The target is a frog (Anura) protein labelled superoxide dismutase, possibly a single domain of it: MEKVQGENDMERWERLEEITESERGVIKETWARVYANCEDVGVSILIRFFVNFPSAKQHFSQFKHMEDPLEMEGSVQLRKHGRRVMGAVNSVVENLGDPEKVTTVLSIVGKSHALKHKVEPVYFKILTGVMLEVFAEEYAKDFTPDVQLVWNKLRSLIYSHVQSAYKEVGWTQYPSNSV

The starting design is a 71-residue minibinder: MTYKEWPIVVAKKVIANFKKDPNDRDTRKIFKILVEYYPEFEDDPDYEEYISDDVTLEALQKLLEKLKAQQ

The two are predicted to dock like this:
Amino acid sequence: MEKVQGENDMERWERLEEITESERGVIKETWARVYANCEDVGVSILIRFFVNFPSAKQHFSQFKHMEDPLEMEGSVQLRKHGRRVMGAVNSVVENLGDPEKVTTVLSIVGKSHALKHKVEPVYFKILTGVMLEVFAEEYAKDFTPDVQLVWNKLRSLIYSHVQSAYKEVGWTQYPSNSV
Amino acid sequence: MTYKEWPIVVAKKVIANFKKDPNDRDTRKIFKILVEYYPEFEDDPDYEEYISDDVTLEALQKLLEKLKAQQ
């Protein structure tokens, strides 16, 4: 038997829990608190991501040689990349009510990573998990357990779109056991 | 699709959207994400125009032509 027919994007969307209008409001409200400090938060996220998942760091030529968190904290290029990560999430949050725009943002982000950095798509799932950890630690009053459940729905939506974007550019690497 | 072809596809889509709905600022903000992935444009004298939240149609068309010329 040839390759099993993979799930199409519509089937994945149908299995994802819908983010309700009320839940979109929760995301926008809690995000606004984090985004006010987007540079520092972006740096915190990236340092934690690269320290805890150094295999991801190897995909980024500008970061792969950095081992010391203090060196990372002082890096202009890491801070710039953190702004890009936070900006991409902000574009998703601002457009949550418009599925076409959400798809466009995540297609741009996903295809750029697949084509330029050749990063396995699972790292988007890992990165957004690290992101939520940073939010829960630094903004504990805003990121209650109920808020975290809502953000996990957003993480699933992001990962689903990124997987679709990778498929569209012909990414052929099979998923790991952790996916 | 290649790394160099992808931004051309996106730029064309954003330009078409600008012409169709000039009040849709969200699409132009999304395009900024893509431009930032291409560090060779950081030295371009028009770079700040491309990444501006108030980017003009003329700036987008200029960028598209530069992207095509790099093919």

The site is helical. The target's Val105, Ile108, Val109 and Leu115 supply nonpolar surface among charged residues such as Arg84, Glu94, Lys101 and Lys111. All structures and binding effects here come from computation, and none is measured.

Q: The binder's Thr2 sits in the N-terminal loop and only grazes the target's Leu115. What does T2I do?

A: It is predicted to diminish binding. The candidate has no reliable pose, and so faint an original contact doesn't explain the loss.

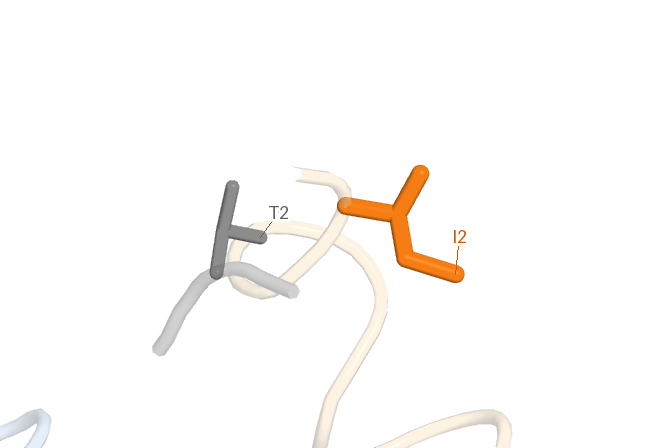
T2I is laid onto the earlier design's pose, old side chain gray and new one orange, with no target residue (blue in other close-ups) near enough to draw. In every panel, a dashed line is a polar contact in that particular model; some don't hold up in repeat predictions, and the text doesn't count them.

Q: Asp24, in a binder loop, forms a salt bridge with the target's Lys101. How does the longer acid of D24E fare?

A: The modelled interaction gets weaker, and the pose is uncertain. Since the charge is unchanged, side-chain length may matter here.

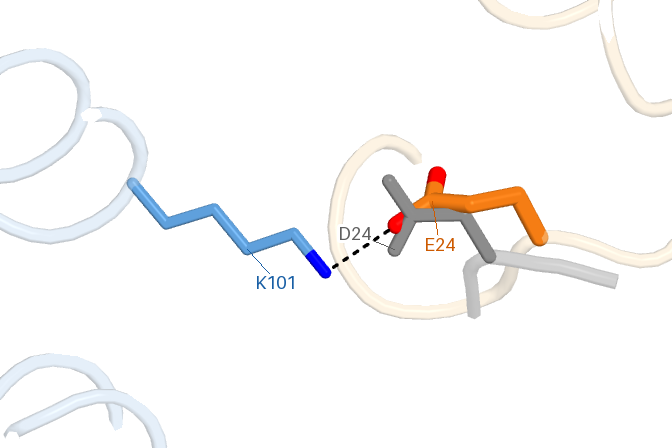
D24E is shown with the target's Lys101.

Q: Val10, on the binder's first helix, rests against the target's Ile108. What happens with V10E?

A: Predicted binding gets a large boost, making this candidate the current lead. Glu10 keeps the Ile108 contact, hydrogen bonds to the target's Ser107 and forms a salt bridge with its Lys111. The binder's Met1 also settles against the target's Lys111, Glu168 and Val169. The new charge pair is the likely driver.

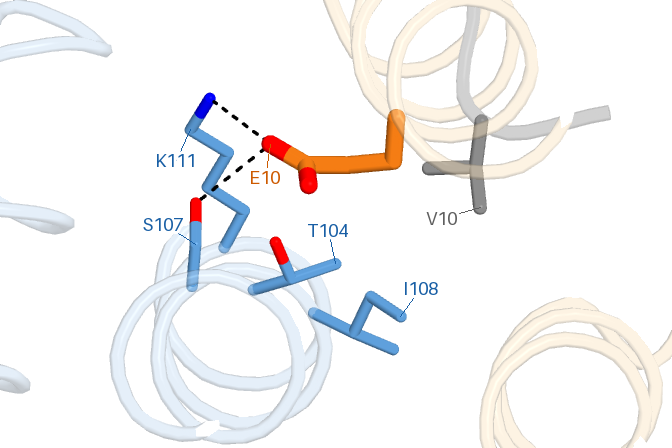
V10E appears beside the target's Thr104, Ser107, Ile108 and Lys111.

Q: Ile33, on the binder's second helix, lightly brushes the target's Gly87, Ala88, Ser91, Val105 and Ile108. What about I33W?

A: The modelled interaction becomes much weaker, with no dependable pose. Tryptophan may be too bulky for a space bordered by so many residues.

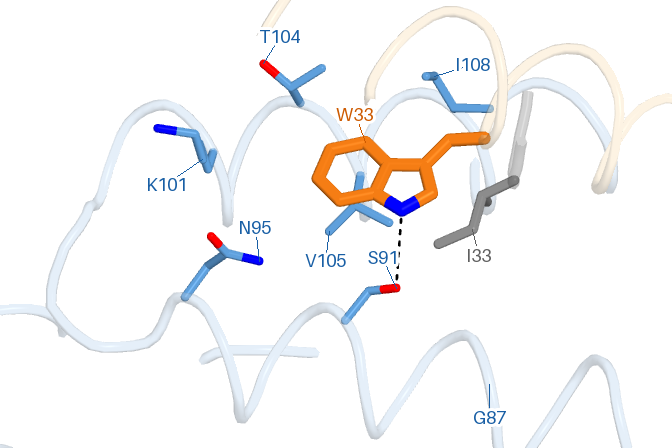
I33W is drawn among target residues including Gly87, Ser91, Val105 and Ile108.

Q: Tyr3, on the binder's first helix, lies against the target's Leu115 and Lys116. Where does Y3E take the design?

A: Predicted binding drops sharply, and the binder's placement is unclear. An acid could in principle pair with lysine, but probably cannot replace the ring's broad packing surface.

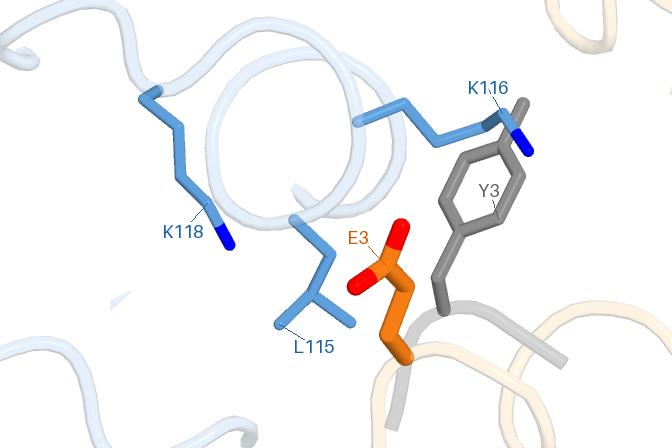
Y3E is shown with the target's Leu115, Lys116 and Lys118.

Q: On the same binder helix, Trp6 nestles among the target's Ile108, Lys111, Ser112 and Leu115. How does W6F compare?

A: It is predicted to diminish binding greatly. Phe6 loses Ser112 while keeping the other partners, and the binder's Met1 and Glu10 give up some packing too. The larger ring system seems to seat this whole end of the binder.

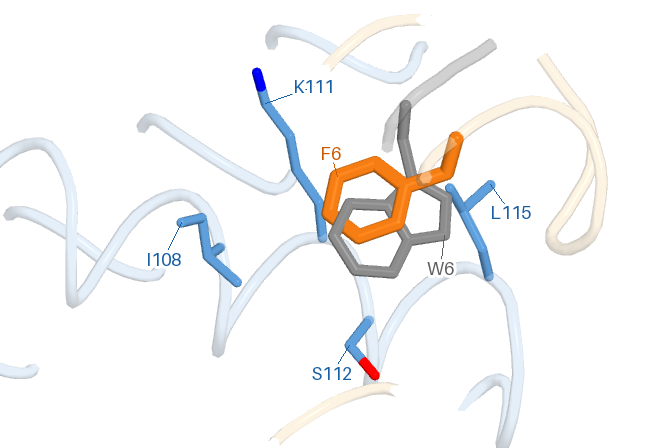
W6F appears with the target's Ile108, Lys111, Ser112 and Leu115.

Q: D24W replaces the binder loop's acid, paired with the target's Lys101, with a large aromatic. What follows?

A: The modelled interaction weakens. Trp24 finds no lasting partner, although the binder's Asp21 picks up Lys101 and its Asn17 hydrogen bonds to the target's Thr104. These substitutes apparently compensate only in part.

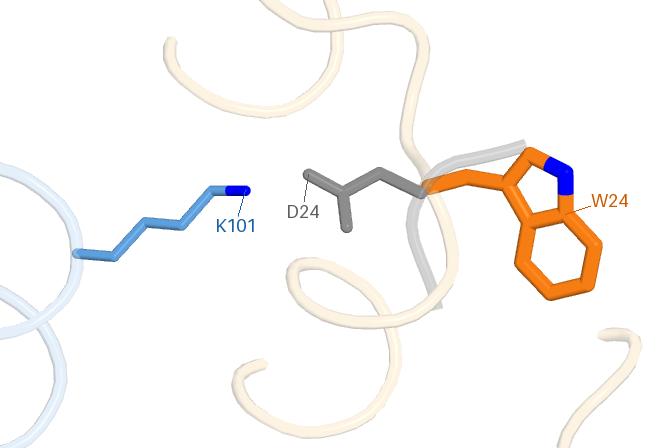
D24W is drawn with the target's Lys101.

Q: Y3M puts a flexible, nonpolar chain where the binder's tyrosine meets the target's Leu115 and Lys116. What is the effect?

A: Binding is predicted to be far weaker, and no trustworthy pose emerges. Together with Y3E, this suggests that the ring's shape matters beyond simple greasiness.

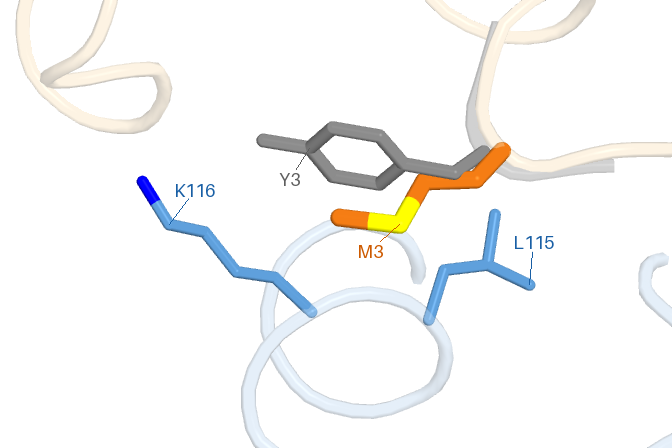
Y3M is shown beside the target's Leu115 and Lys116.

Q: Ile30, on the binder's second helix, contacts the target's Lys101, Thr104 and Val105. What does I30V do?

A: It greatly diminishes predicted binding and leaves the pose unresolved. Valine is just one carbon smaller, so the fit here may depend on isoleucine's full reach.

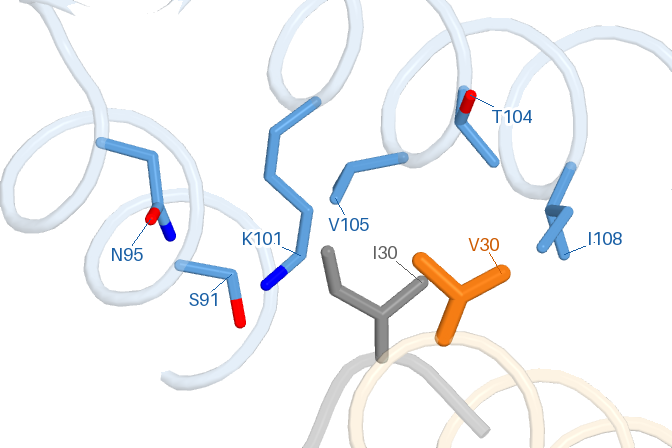
I30V appears among target residues including Lys101, Thr104 and Val105.

Q: D24S swaps the binder's salt-bridge partner for the target's Lys101 for a small polar residue. How does it fare?

A: The modelled interaction gets much weaker. Ser24 hardly reaches Lys101, and a neutral hydroxyl is probably a poor substitute for the charge.

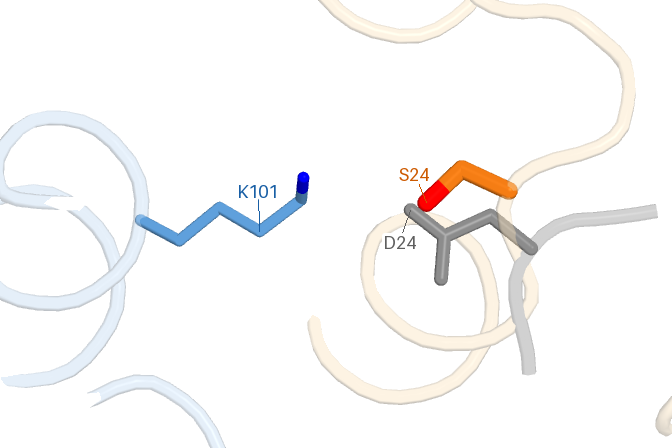
D24S is pictured with the target's Lys101.

Q: In the current lead, Glu36 on the binder's second helix just skims the target's Arg84. What comes of E36D?

A: Predicted binding falls steeply. Asp36 makes a backbone hydrogen bond with Arg84, but the binder's Met1, Glu10 and Tyr37 each lose some packing. The local contact doesn't explain the drop, which may reflect a shift across the interface.

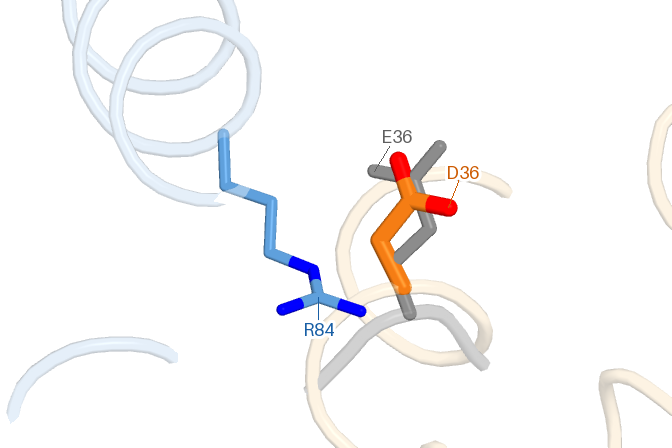
E36D is shown with the target's Arg84.

Q: Asp26, on the binder's second helix, touches the target's Asn95 and Lys101 and lies near its Glu94. What happens with D26S?

A: The modelled interaction gets stronger, so D26S joins V10E in the current lead. Ser26 hydrogen bonds to Asn95 and Lys101. Removing a negative charge beside Glu94 plausibly relieves repulsion while keeping a useful polar group.

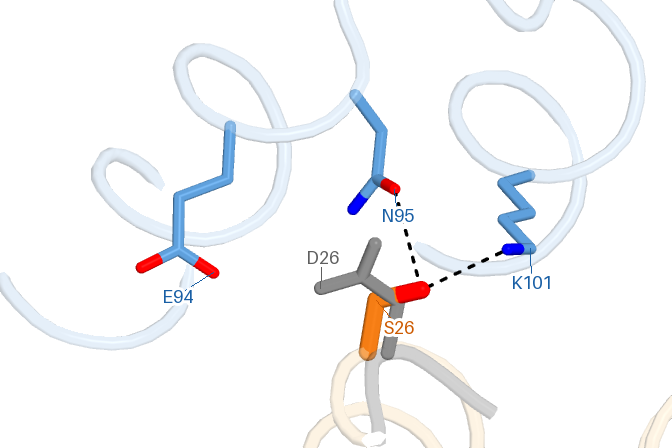
D26S appears with the target's Glu94, Asn95 and Lys101.

Q: Asn17, on the binder's first helix, makes only glancing contact with the target's Glu100. What about N17F?

A: This edit is predicted to boost binding and is added to the current lead. Phe17 lies against the target's Glu100, Lys101 and Thr104, and the binder's Lys13 now reaches Thr104 too. Even polar side chains have nonpolar carbons, which likely give the ring a surface to cover.

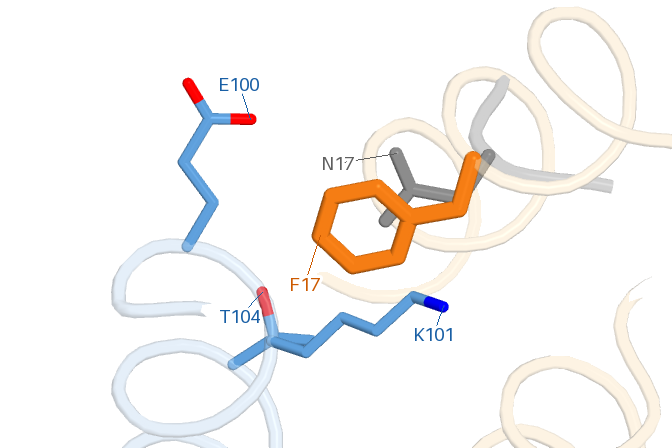
N17F is drawn beside the target's Glu100, Lys101 and Thr104.

Q: The binder's Ile30 now sits against the target's Lys101 and Val105. How does I30Y compare?

A: The modelled interaction is much weaker. Tyr30 keeps both partners and the binder's Ile33 and Glu36 gain contacts, but its Met1 and Lys13 lose some. The ring may nudge the first helix out of place; alongside I30V, this suggests a narrow size preference.

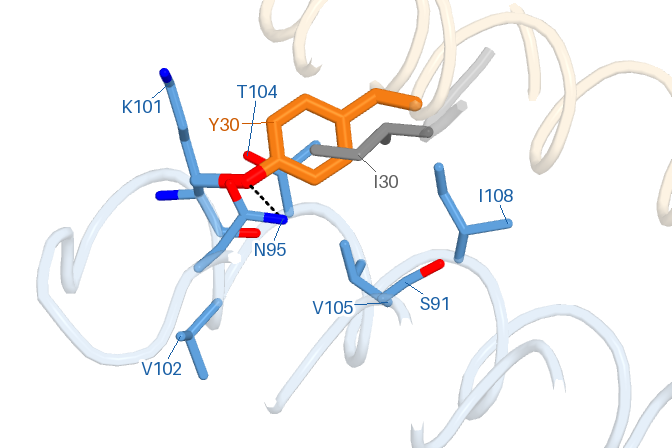
I30Y is shown among target residues including Lys101, Val102 and Val105.

Q: The binder's Glu10 touches the target's Ile108 and pairs with its Lys111. What does the charge reversal E10R do?

A: It is predicted to diminish binding severely. Arg10 still touches Ile108 but puts a positive charge beside Lys111. Trading attraction for repulsion probably outweighs gains elsewhere, including a salt bridge from the binder's Lys13 to the target's Glu100.

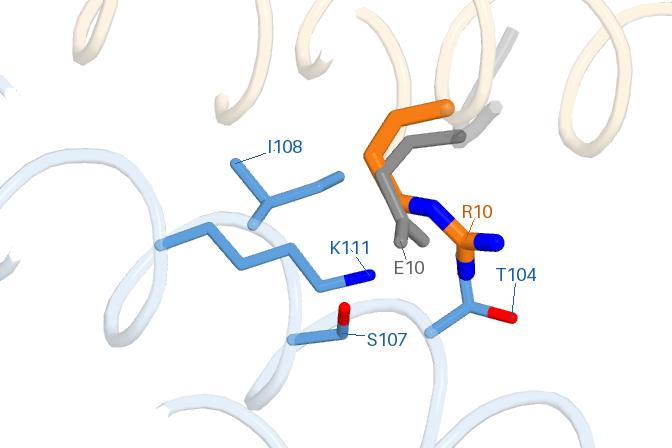
E10R appears with the target's Thr104, Ser107, Ile108 and Lys111.

Q: Met1, at the binder's tip, contacts the target's Lys111, Glu168 and Val169, with a backbone-to-backbone hydrogen bond to Val169. What follows from M1V?

A: The modelled interaction gets weaker. Val1 retains Glu168 and Val169 but loses Lys111 and the hydrogen bond, perhaps because a short, branched side chain cannot span the same patch.

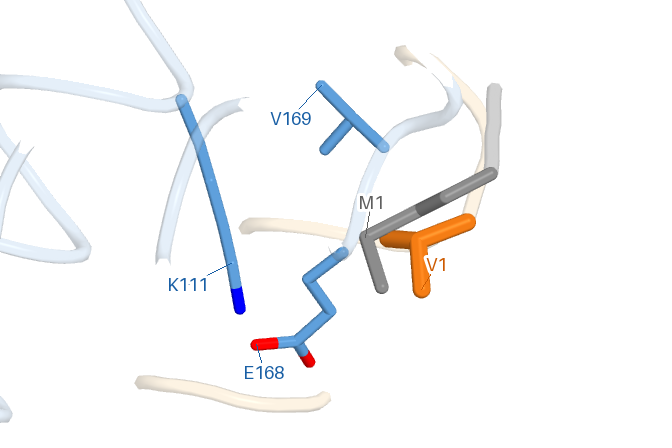
M1V is drawn with the target's Lys111, Glu168 and Val169.

Q: Tyr37, on the binder's second helix, contacts the target's Arg84, Ile108, Val109, Ser112 and His113, and hydrogen bonds to the Arg84 backbone. How does Y37E fare?

A: Predicted binding is essentially unchanged, and the current lead stays. Glu37 touches Ile108 and hydrogen bonds to Ser112, while the binder's Thr27 gains a hydrogen bond to the target's Lys101. New polar contacts may offset the lost ring.

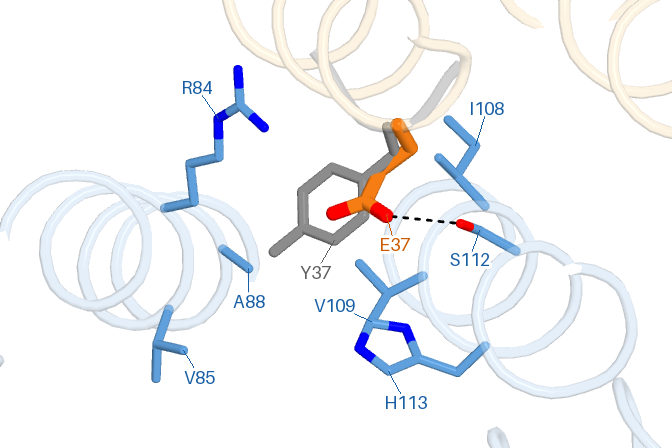
Y37E is shown among target residues including Arg84, Ile108, Ser112 and His113.

The best design overall is V10E+N17F+D26S, with a confidently modelled interface and far stronger predicted binding than the start: MTYKEWPIVEAKKVIAFFKKDPNDRSTRKIFKILVEYYPEFEDDPDYEEYISDDVTLEALQKLLEKLKAQQ

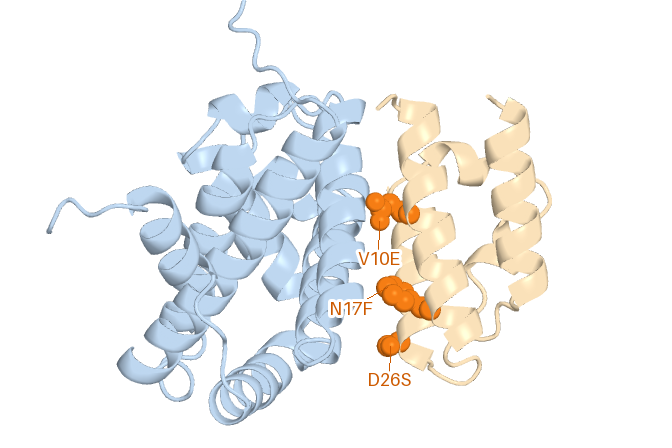
The whole final complex has the target in pale blue, the binder in pale orange and the side chains that differ from the start as orange spheres.

So what does this target want? Along the binder's first helix, the predictions favor aromatic packing and a matched charge: Tyr3 against the target's Leu115 and Lys116, Trp6 between its Ile108 and Leu115, Glu10 paired with its Lys111, and Phe17 over its Glu100, Lys101 and Thr104. Just ahead of that helix, methionine is preferred to valine at position 1.

Around the target's Lys101, they favor a short acid at binder position 24, a small neutral hydrogen bonder at 26 and isoleucine at 30. The binder's Thr2 and Glu36 are worth keeping despite their faint contacts, whereas the well-connected position 37 accepts either tyrosine or glutamate. Other binder contacts go untested, including Leu34 on the target's Ile108 and Glu42 bridging its Lys80 and Arg84.

The predictions argue against like charges beside the target's Lys111 or Glu94, against removing or shrinking the rings at binder positions 3 and 6, and against resizing Ile30 or putting tryptophan's bulk at 33.